Substitutions in a nanobody against a VbhA domain protein

The target is an antitoxin VbhA domain-containing protein from Pseudanabaenaceae.

Target sequence: MLVEHPNHKELTAEELQSLQKLHAVINRAIADGRISKYEMEQIDRSIYADGKVLVEEITMVRQLVKDKINDGSLVYDWNN

Starting nanobody, numbered sequentially along the chain: QVQLVESGGGLVQAGGSLRLSCAASGFTFDGAGFHWYRQAPGKEREWVAAITWSDGTTHYADSVKGRFTISRDNAKNTVYLQMNSLKPEDTAVYYCNVDGLYVGHVGDEYWGQGTQVTVSA

Here is the predicted structure of the unmutated complex.
Amino acid sequence: MLVEHPNHKELTAEELQSLQKLHAVINRAIADGRISKYEMEQIDRSIYADGKVLVEEITMVRQLVKDKINDGSLVYDWNN
Amino acid sequence: QVQLVESGGGLVQAGGSLRLSCAASGFTFDGAGFHWYRQAPGKEREWVAAITWSDGTTHYADSVKGRFTISRDNAKNTVYLQMNSLKPEDTAVYYCNVDGLYVGHVGDEYWGQGTQVTVSA
């Protein structure tokens, strides 16, 4: 069944700043072509710590991290 | 294909409780994380709770912390939202959303159809 995303409103300046901060955290974590479990936990902390989660934050992690792990261009170190 | 079906909504008096369910299929449940969102009429969608795909920890919006609990039952491929001490401002359609390494494709978003929760004063 097709489900529409209910909220596509313009982001506030505060929300854009949160996305920019998350982007920087992700880029630092993936800079060497690897990402550790610890680094994923730090990314989660960046997303969840303030009690507000943007769909755009979840999408960013999917695009910059998950999809690259799945296609092999980023190595996930699940042991550490 | 990914499917999410929310249920368990209804009409309840303030101070009451409800448990929402999100039945999932079409992906590897054990590696997935889940989010609950809600949307009241005329308002933007609001994030409510998460159980993360990375380490399985739970997180809550400040507005529901201490009242709502997200959990999962891997044997039933189902995620729950236990909602206690309900308030009229909790009135909304509640949606589940799935996240994880083996869920979906780039740019895809997977949402259920939602379940209505109405809390009367």

All structures and outcomes here are computed rather than measured, with each substitution's effect inferred from how a predictive model rates the interface.

Trial 1 is S54K, in the binder's CDR2, and it makes predicted binding weaker. Ser54 lies against the target's Met40 and hydrogen-bonds to its Asp44, whereas the lysine variant cannot be placed on the target with confidence. A positive charge near an aspartate may look attractive, but a short hydroxyl side chain probably fits here in a way that a long lysine cannot. The starting design remains the incumbent, meaning the best design so far.

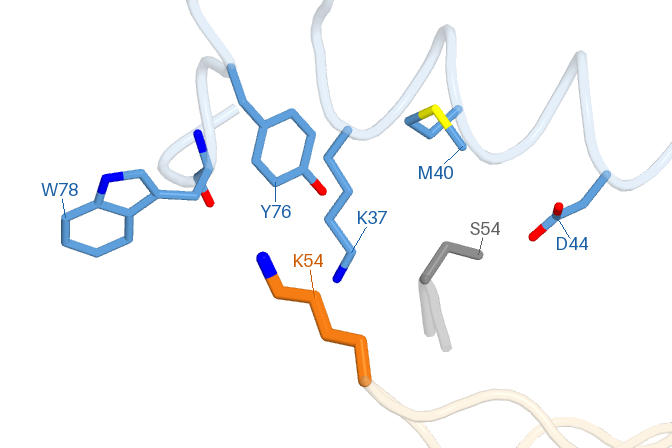
S54K near target Lys37, Met40 and Asp44, with the old side chain in gray, the new one in orange and target residues in blue. Here and below, any dashes link polar atoms that lie close in one sampled model; the text follows the consensus of the predictions, so the two can differ.

Trial 2 puts V106L into CDR3, giving a binder predicted to be on par with the incumbent. Neither valine nor leucine keeps a contact with the target, so the extra carbon apparently has nothing to act on. The substitution is not kept.

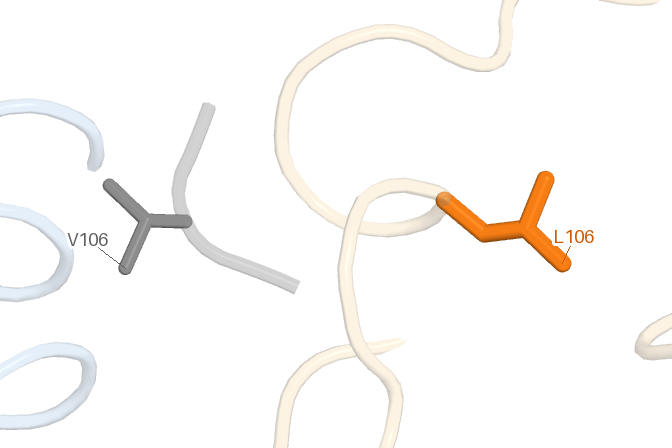
V106L, with no target residue close enough to be drawn.

With G100N applied to CDR3 in trial 3, binding is expected to be maintained. Gly100 only grazes the target's Lys66, and asparagine does the same. An amide can donate and accept hydrogen bonds, but this one seems to find no useful partner, and glycine stays.

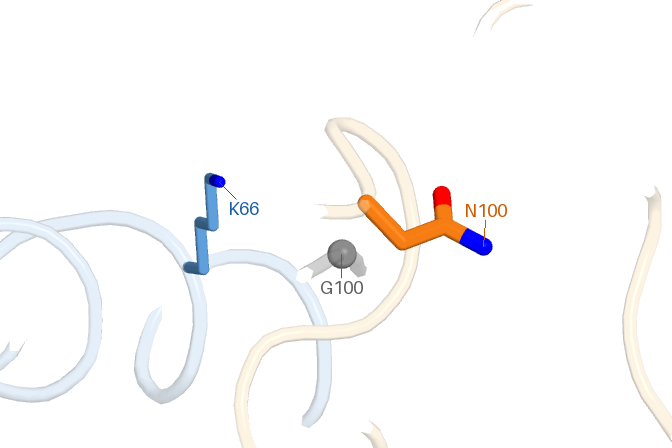
G100N beside target Lys66.

In trial 4, W53P in CDR2 makes modelled binding much weaker. The binder's Trp53 rests against Met40 and Lys66 of the target, and with proline no reliable complex emerges. A broad indole ring suits both methionine and the hydrocarbon stem of lysine. Proline removes most of that surface and also constrains the backbone, and either effect could account for the loss.

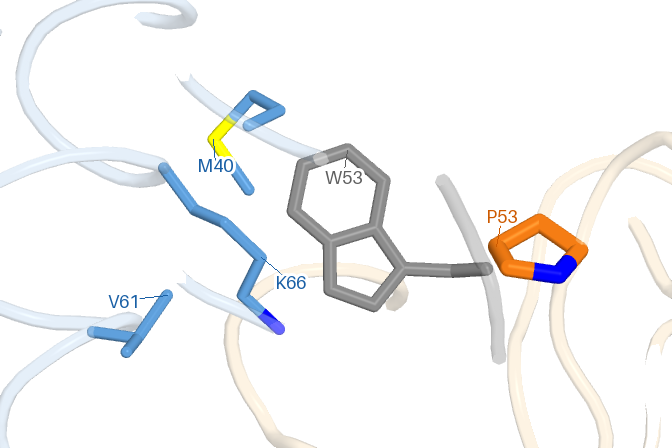
W53P with target Met40, Val61 and Lys66.

Trial 5 introduces D99N in CDR3, and the prediction is a poorer binder than the incumbent. The binder's Asp99 forms a salt bridge with target Lys66, while the asparagine variant's placement is uncertain. Because asparagine keeps nearly the same size and shape, the comparison points to the negative charge as the feature that matters.

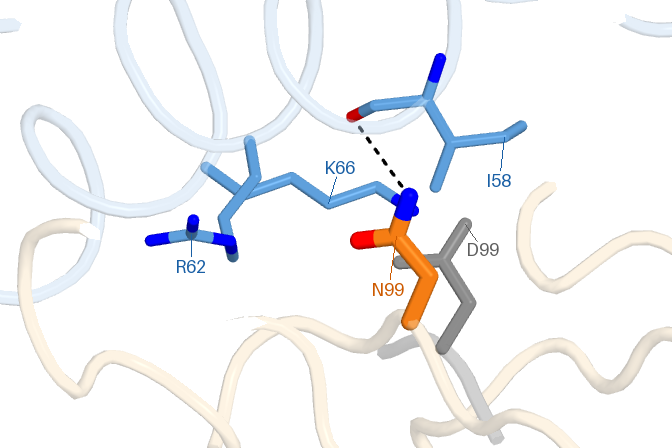
D99N with target Ile58, Arg62 and Lys66.

With G104S applied to CDR3 in trial 6, predicted binding is greatly enhanced. Gly104 has no lasting contact, but Ser104 sits against the target's Arg62 and forms a backbone hydrogen bond with it. Nearby, the binder's Val106 now meets target Ile58. Since serine allows fewer backbone conformations than glycine, it may favor a loop shape that fits this target helix. The G104S design becomes the incumbent.

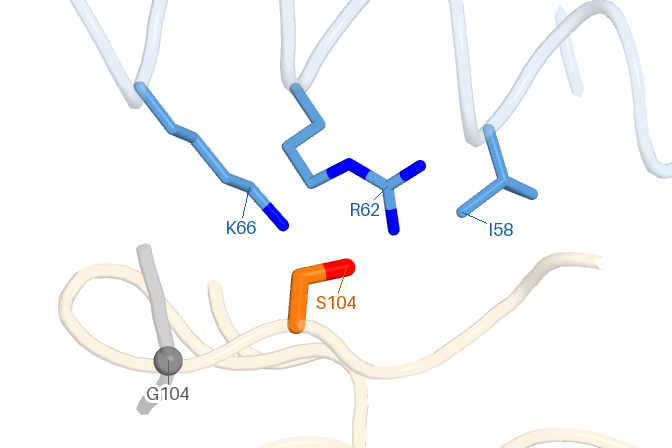
G104S with target Ile58, Arg62 and Lys66.

In trial 7, L101Y in CDR3 makes computed binding much weaker. Leu101 touches the target's Ile69 and has a backbone hydrogen bond with its Asn70. Tyrosine keeps both and also reaches target Lys66 and Trp78. However, the binder's Gly100 loses a backbone hydrogen bond with Lys66, and its Val106 leaves target Ile58. The larger ring seems to gain its contacts at the expense of the rest of the loop, and leucine stays.

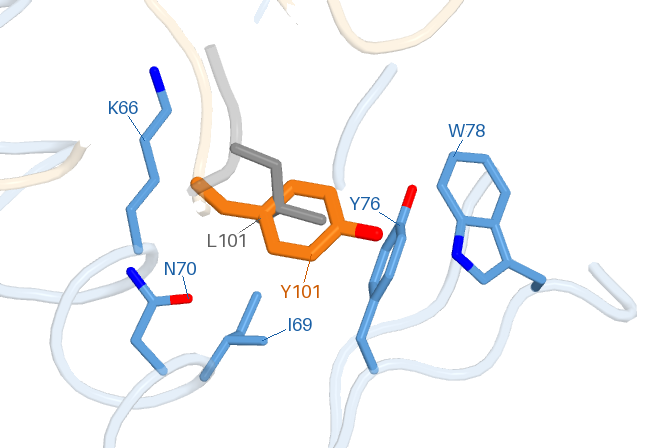
L101Y among target Lys66, Ile69, Asn70 and Trp78.

Trial 8 makes W53P in the design carrying Ser104, and the result is predicted to bind far more poorly than the incumbent. Here Trp53 contacts target Tyr76 as well as Met40 and Lys66, and proline again leaves the model without a trustworthy arrangement. The gain in CDR3 evidently does not make this CDR2 tryptophan dispensable.

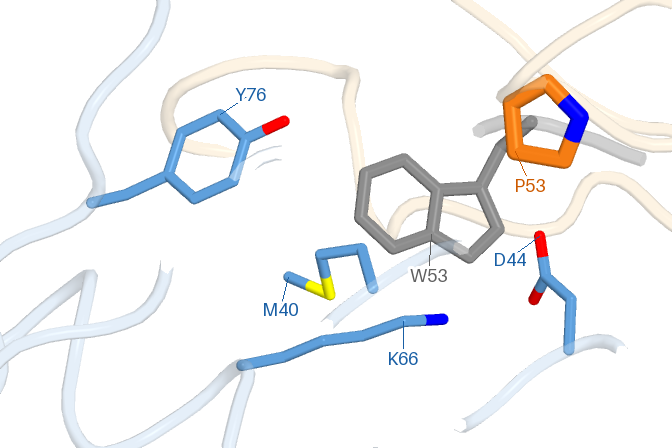
W53P with target Met40, Asp44, Lys66 and Tyr76.

With D55E applied to CDR2 in trial 9, binding is expected to be sharply reduced. Asp55 lies close to a like charge, the target's Glu41. Glutamate reaches a salt bridge with target Lys37, but it also presses against Glu41 with the charge conflict unresolved. The binder shifts, and its Gly100 loses the bond to target Lys66, while its Ser104 and Val106 no longer pack against target Arg62 and Ile58. One new salt bridge apparently cannot pay for these losses in CDR3.

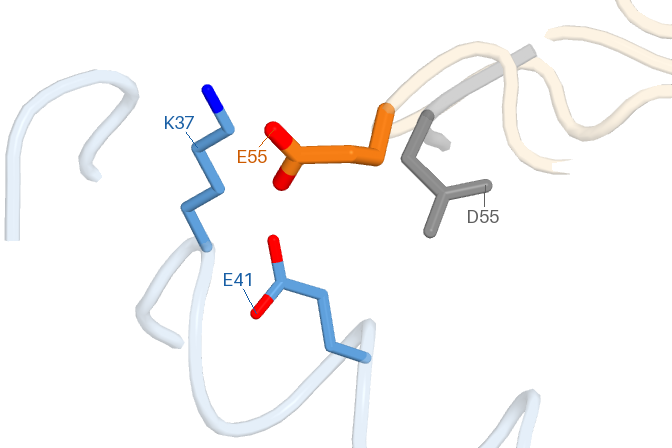
D55E beside target Lys37 and Glu41.

Trial 10 places D108H in CDR3, yielding a much poorer predicted binder than the incumbent. Neither side chain holds a contact with the target, so nothing at the position itself explains this. Elsewhere, binder Tyr102 gains contact with target Trp78 and binder Glu109 forms a salt bridge with target Arg62, while the packing of Ser104 and Val106 on the binder side is lost. The substitution may act indirectly by rearranging the loop.

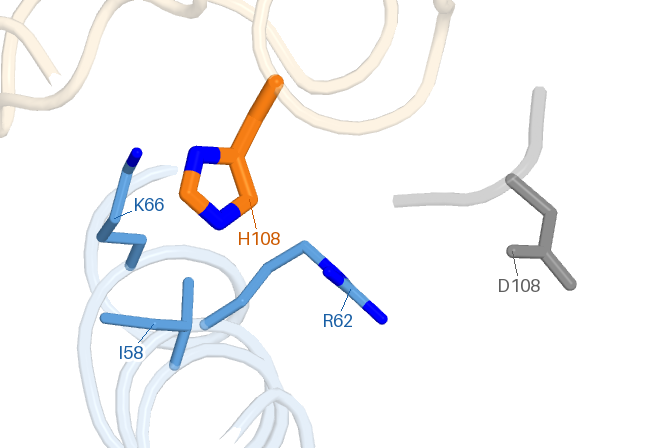
D108H with target Ile58, Arg62 and Lys66.

In trial 11, S104T makes predicted binding weaker. Threonine retains neither serine's packing against target Arg62 nor the backbone hydrogen bond, and the binder's Val106 comes away from target Ile58. Taken together, the three residues tried at position 104 suggest a narrow preference: glycine may be too flexible, and branched threonine too bulky near the backbone. Serine is retained.

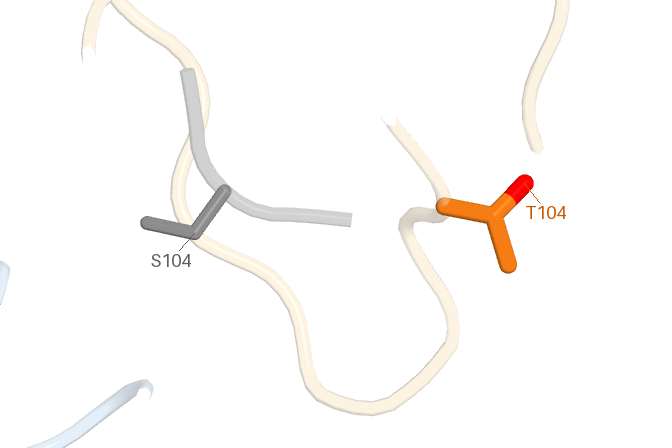
S104T, with no target residue near enough to show.

With D55V applied in trial 12, modelled binding is reduced. Valine removes the charge conflict and lies against target Lys37 and Glu41, and the binder's Thr52 and Ser54 gain packing with target Asp44 and Met40, respectively. In exchange, binder His35, Tyr37 and Ser104 lose their packing with target Tyr48, Val55 and Arg62. Both replacements for Asp55 thus add local contacts while giving up distant ones, which suggests that a closer fit here compromises the wider interface. Aspartate stays.

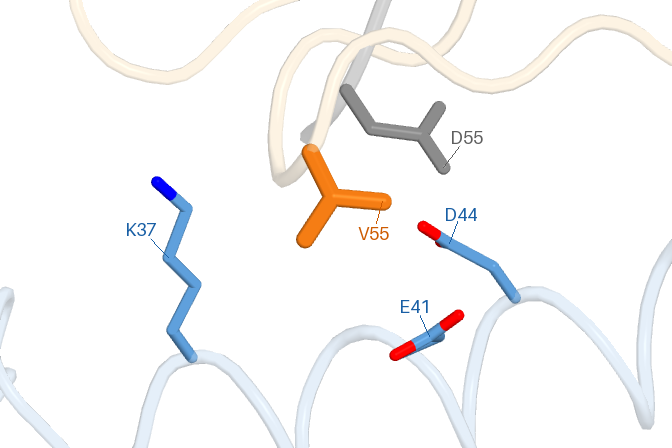
D55V with target Lys37, Glu41 and Asp44.

Trial 13 brings F29S into CDR1, and the prediction is a far better binder than the incumbent. Neither phenylalanine nor serine has a stable contact with the target, but the binder settles into a different position. Its Gly31 gains a backbone hydrogen bond with target Lys66, and its framework Tyr37 hydrogen-bonds to the backbone of target Val53 and Val55. Meanwhile binder Trp47, Gly100 and Leu101 give up their respective interactions with target Lys52, Lys66 and Ile69. Removing the bulky ring may let CDR1 reshape, although the contacts do not establish the cause. F29S joins G104S in the new incumbent.

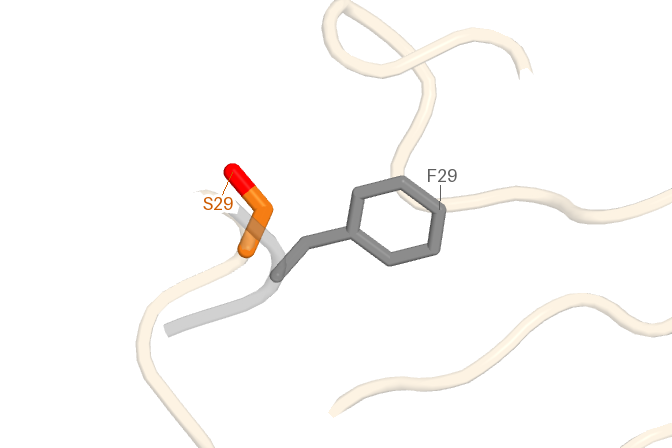
F29S, with no target residue close enough to appear.

In trial 14, H35V in CDR1 makes computed binding much weaker. His35 hydrogen-bonds to the target's Tyr48 and nestles against both that ring and target Ile58. The valine variant has no convincing docked position. Valine is shorter and its side chain cannot hydrogen-bond, so the site probably needs the reach or polarity of histidine, or both.

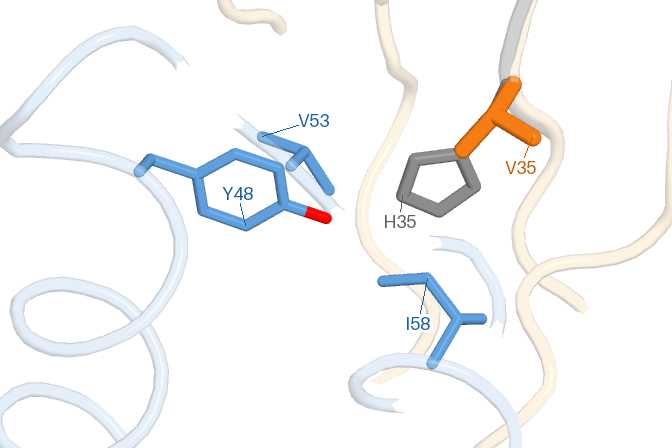
H35V with target Tyr48, Val53 and Ile58.

Trial 15 puts T52Y into CDR2, giving a design expected to bind far more poorly than the incumbent. Thr52 touches target Tyr48, and with tyrosine in its place the complex is no longer confidently modelled. The binder's His35, Trp47, Ala50 and His59 already surround Tyr48, so there is plausibly no room for another large ring.

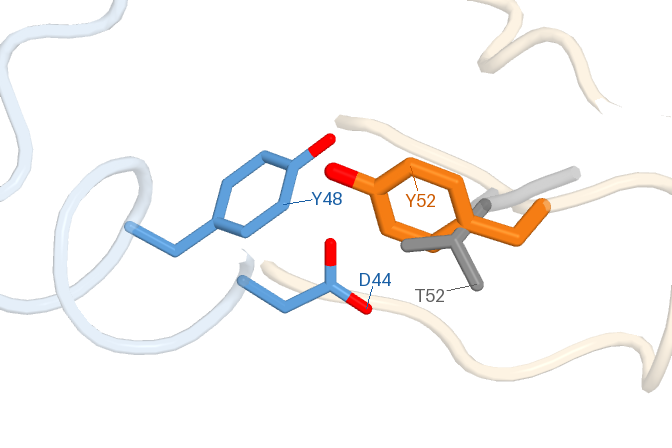
T52Y beside target Asp44 and Tyr48.

With D99G applied in trial 16, predicted binding is greatly reduced. In the incumbent, Asp99 lies against target Lys66, forms a salt bridge with it, and has a backbone hydrogen bond with target Arg62. With glycine, no dependable binding arrangement is found. Like asparagine, glycine removes the charge, and it also removes the packing surface and may loosen the start of CDR3. Aspartate is kept.

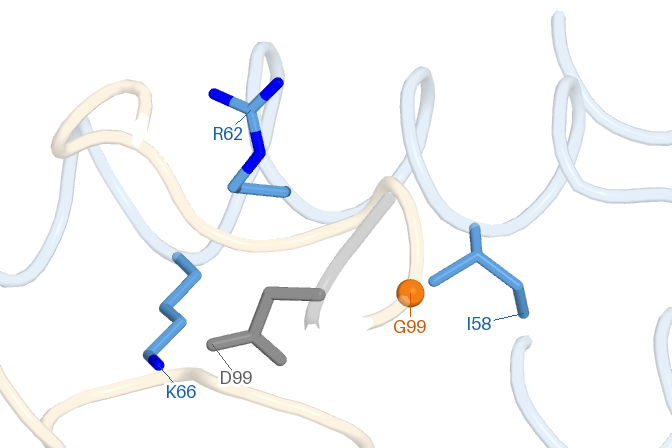
D99G with target Ile58, Arg62 and Lys66.

The best design overall carries F29S and G104S. Its interface is confidently modelled, and it is predicted to bind far better than the starting nanobody.

Final sequence: QVQLVESGGGLVQAGGSLRLSCAASGFTSDGAGFHWYRQAPGKEREWVAAITWSDGTTHYADSVKGRFTISRDNAKNTVYLQMNSLKPEDTAVYYCNVDGLYVSHVGDEYWGQGTQVTVSA

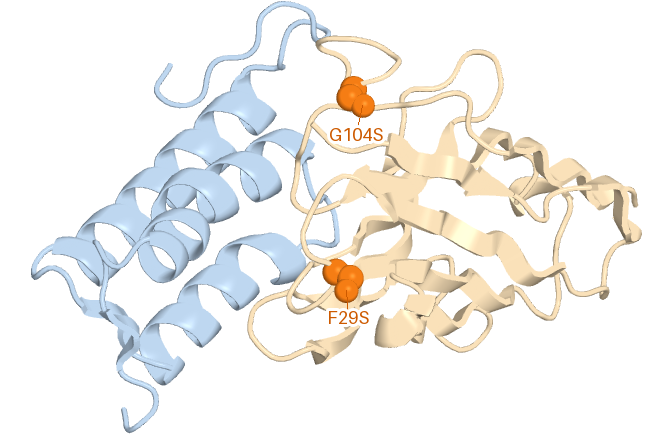
The whole final complex, with the target in pale blue, the binder in pale orange and the side chains from F29S and G104S as orange spheres.

The predictions favor a binder that encloses the target's Tyr48 and engages the helix bearing its Arg62 and Lys66. Around Tyr48, this means a hydrogen-bonding histidine at binder position 35 and a compact threonine at 52, supported by Trp47, Ala50 and His59. At the helix, it means a negative charge at binder position 99 and a large aromatic at 53, where tryptophan in the final design covers target Met40, Val61, Val65, Lys66 and Ile69. A small hydroxyl at binder position 54 serves target Asp44. The binder's Tyr37, Tyr110 and Trp111 also gather around target Val55, though no trial tests them.

The predictions also favor serine at binder positions 29 and 104, probably for loop shape, since neither is among the final design's direct contacts. They disfavor proline at 53, lysine at 54, tyrosine at 52 or 101, valine at 35, histidine at 108 and loss of the charge at 99. At 55 they prefer aspartate to glutamate or valine, despite the acidic target residues nearby, so a new local contact should always be weighed against what the rest of the interface gives up.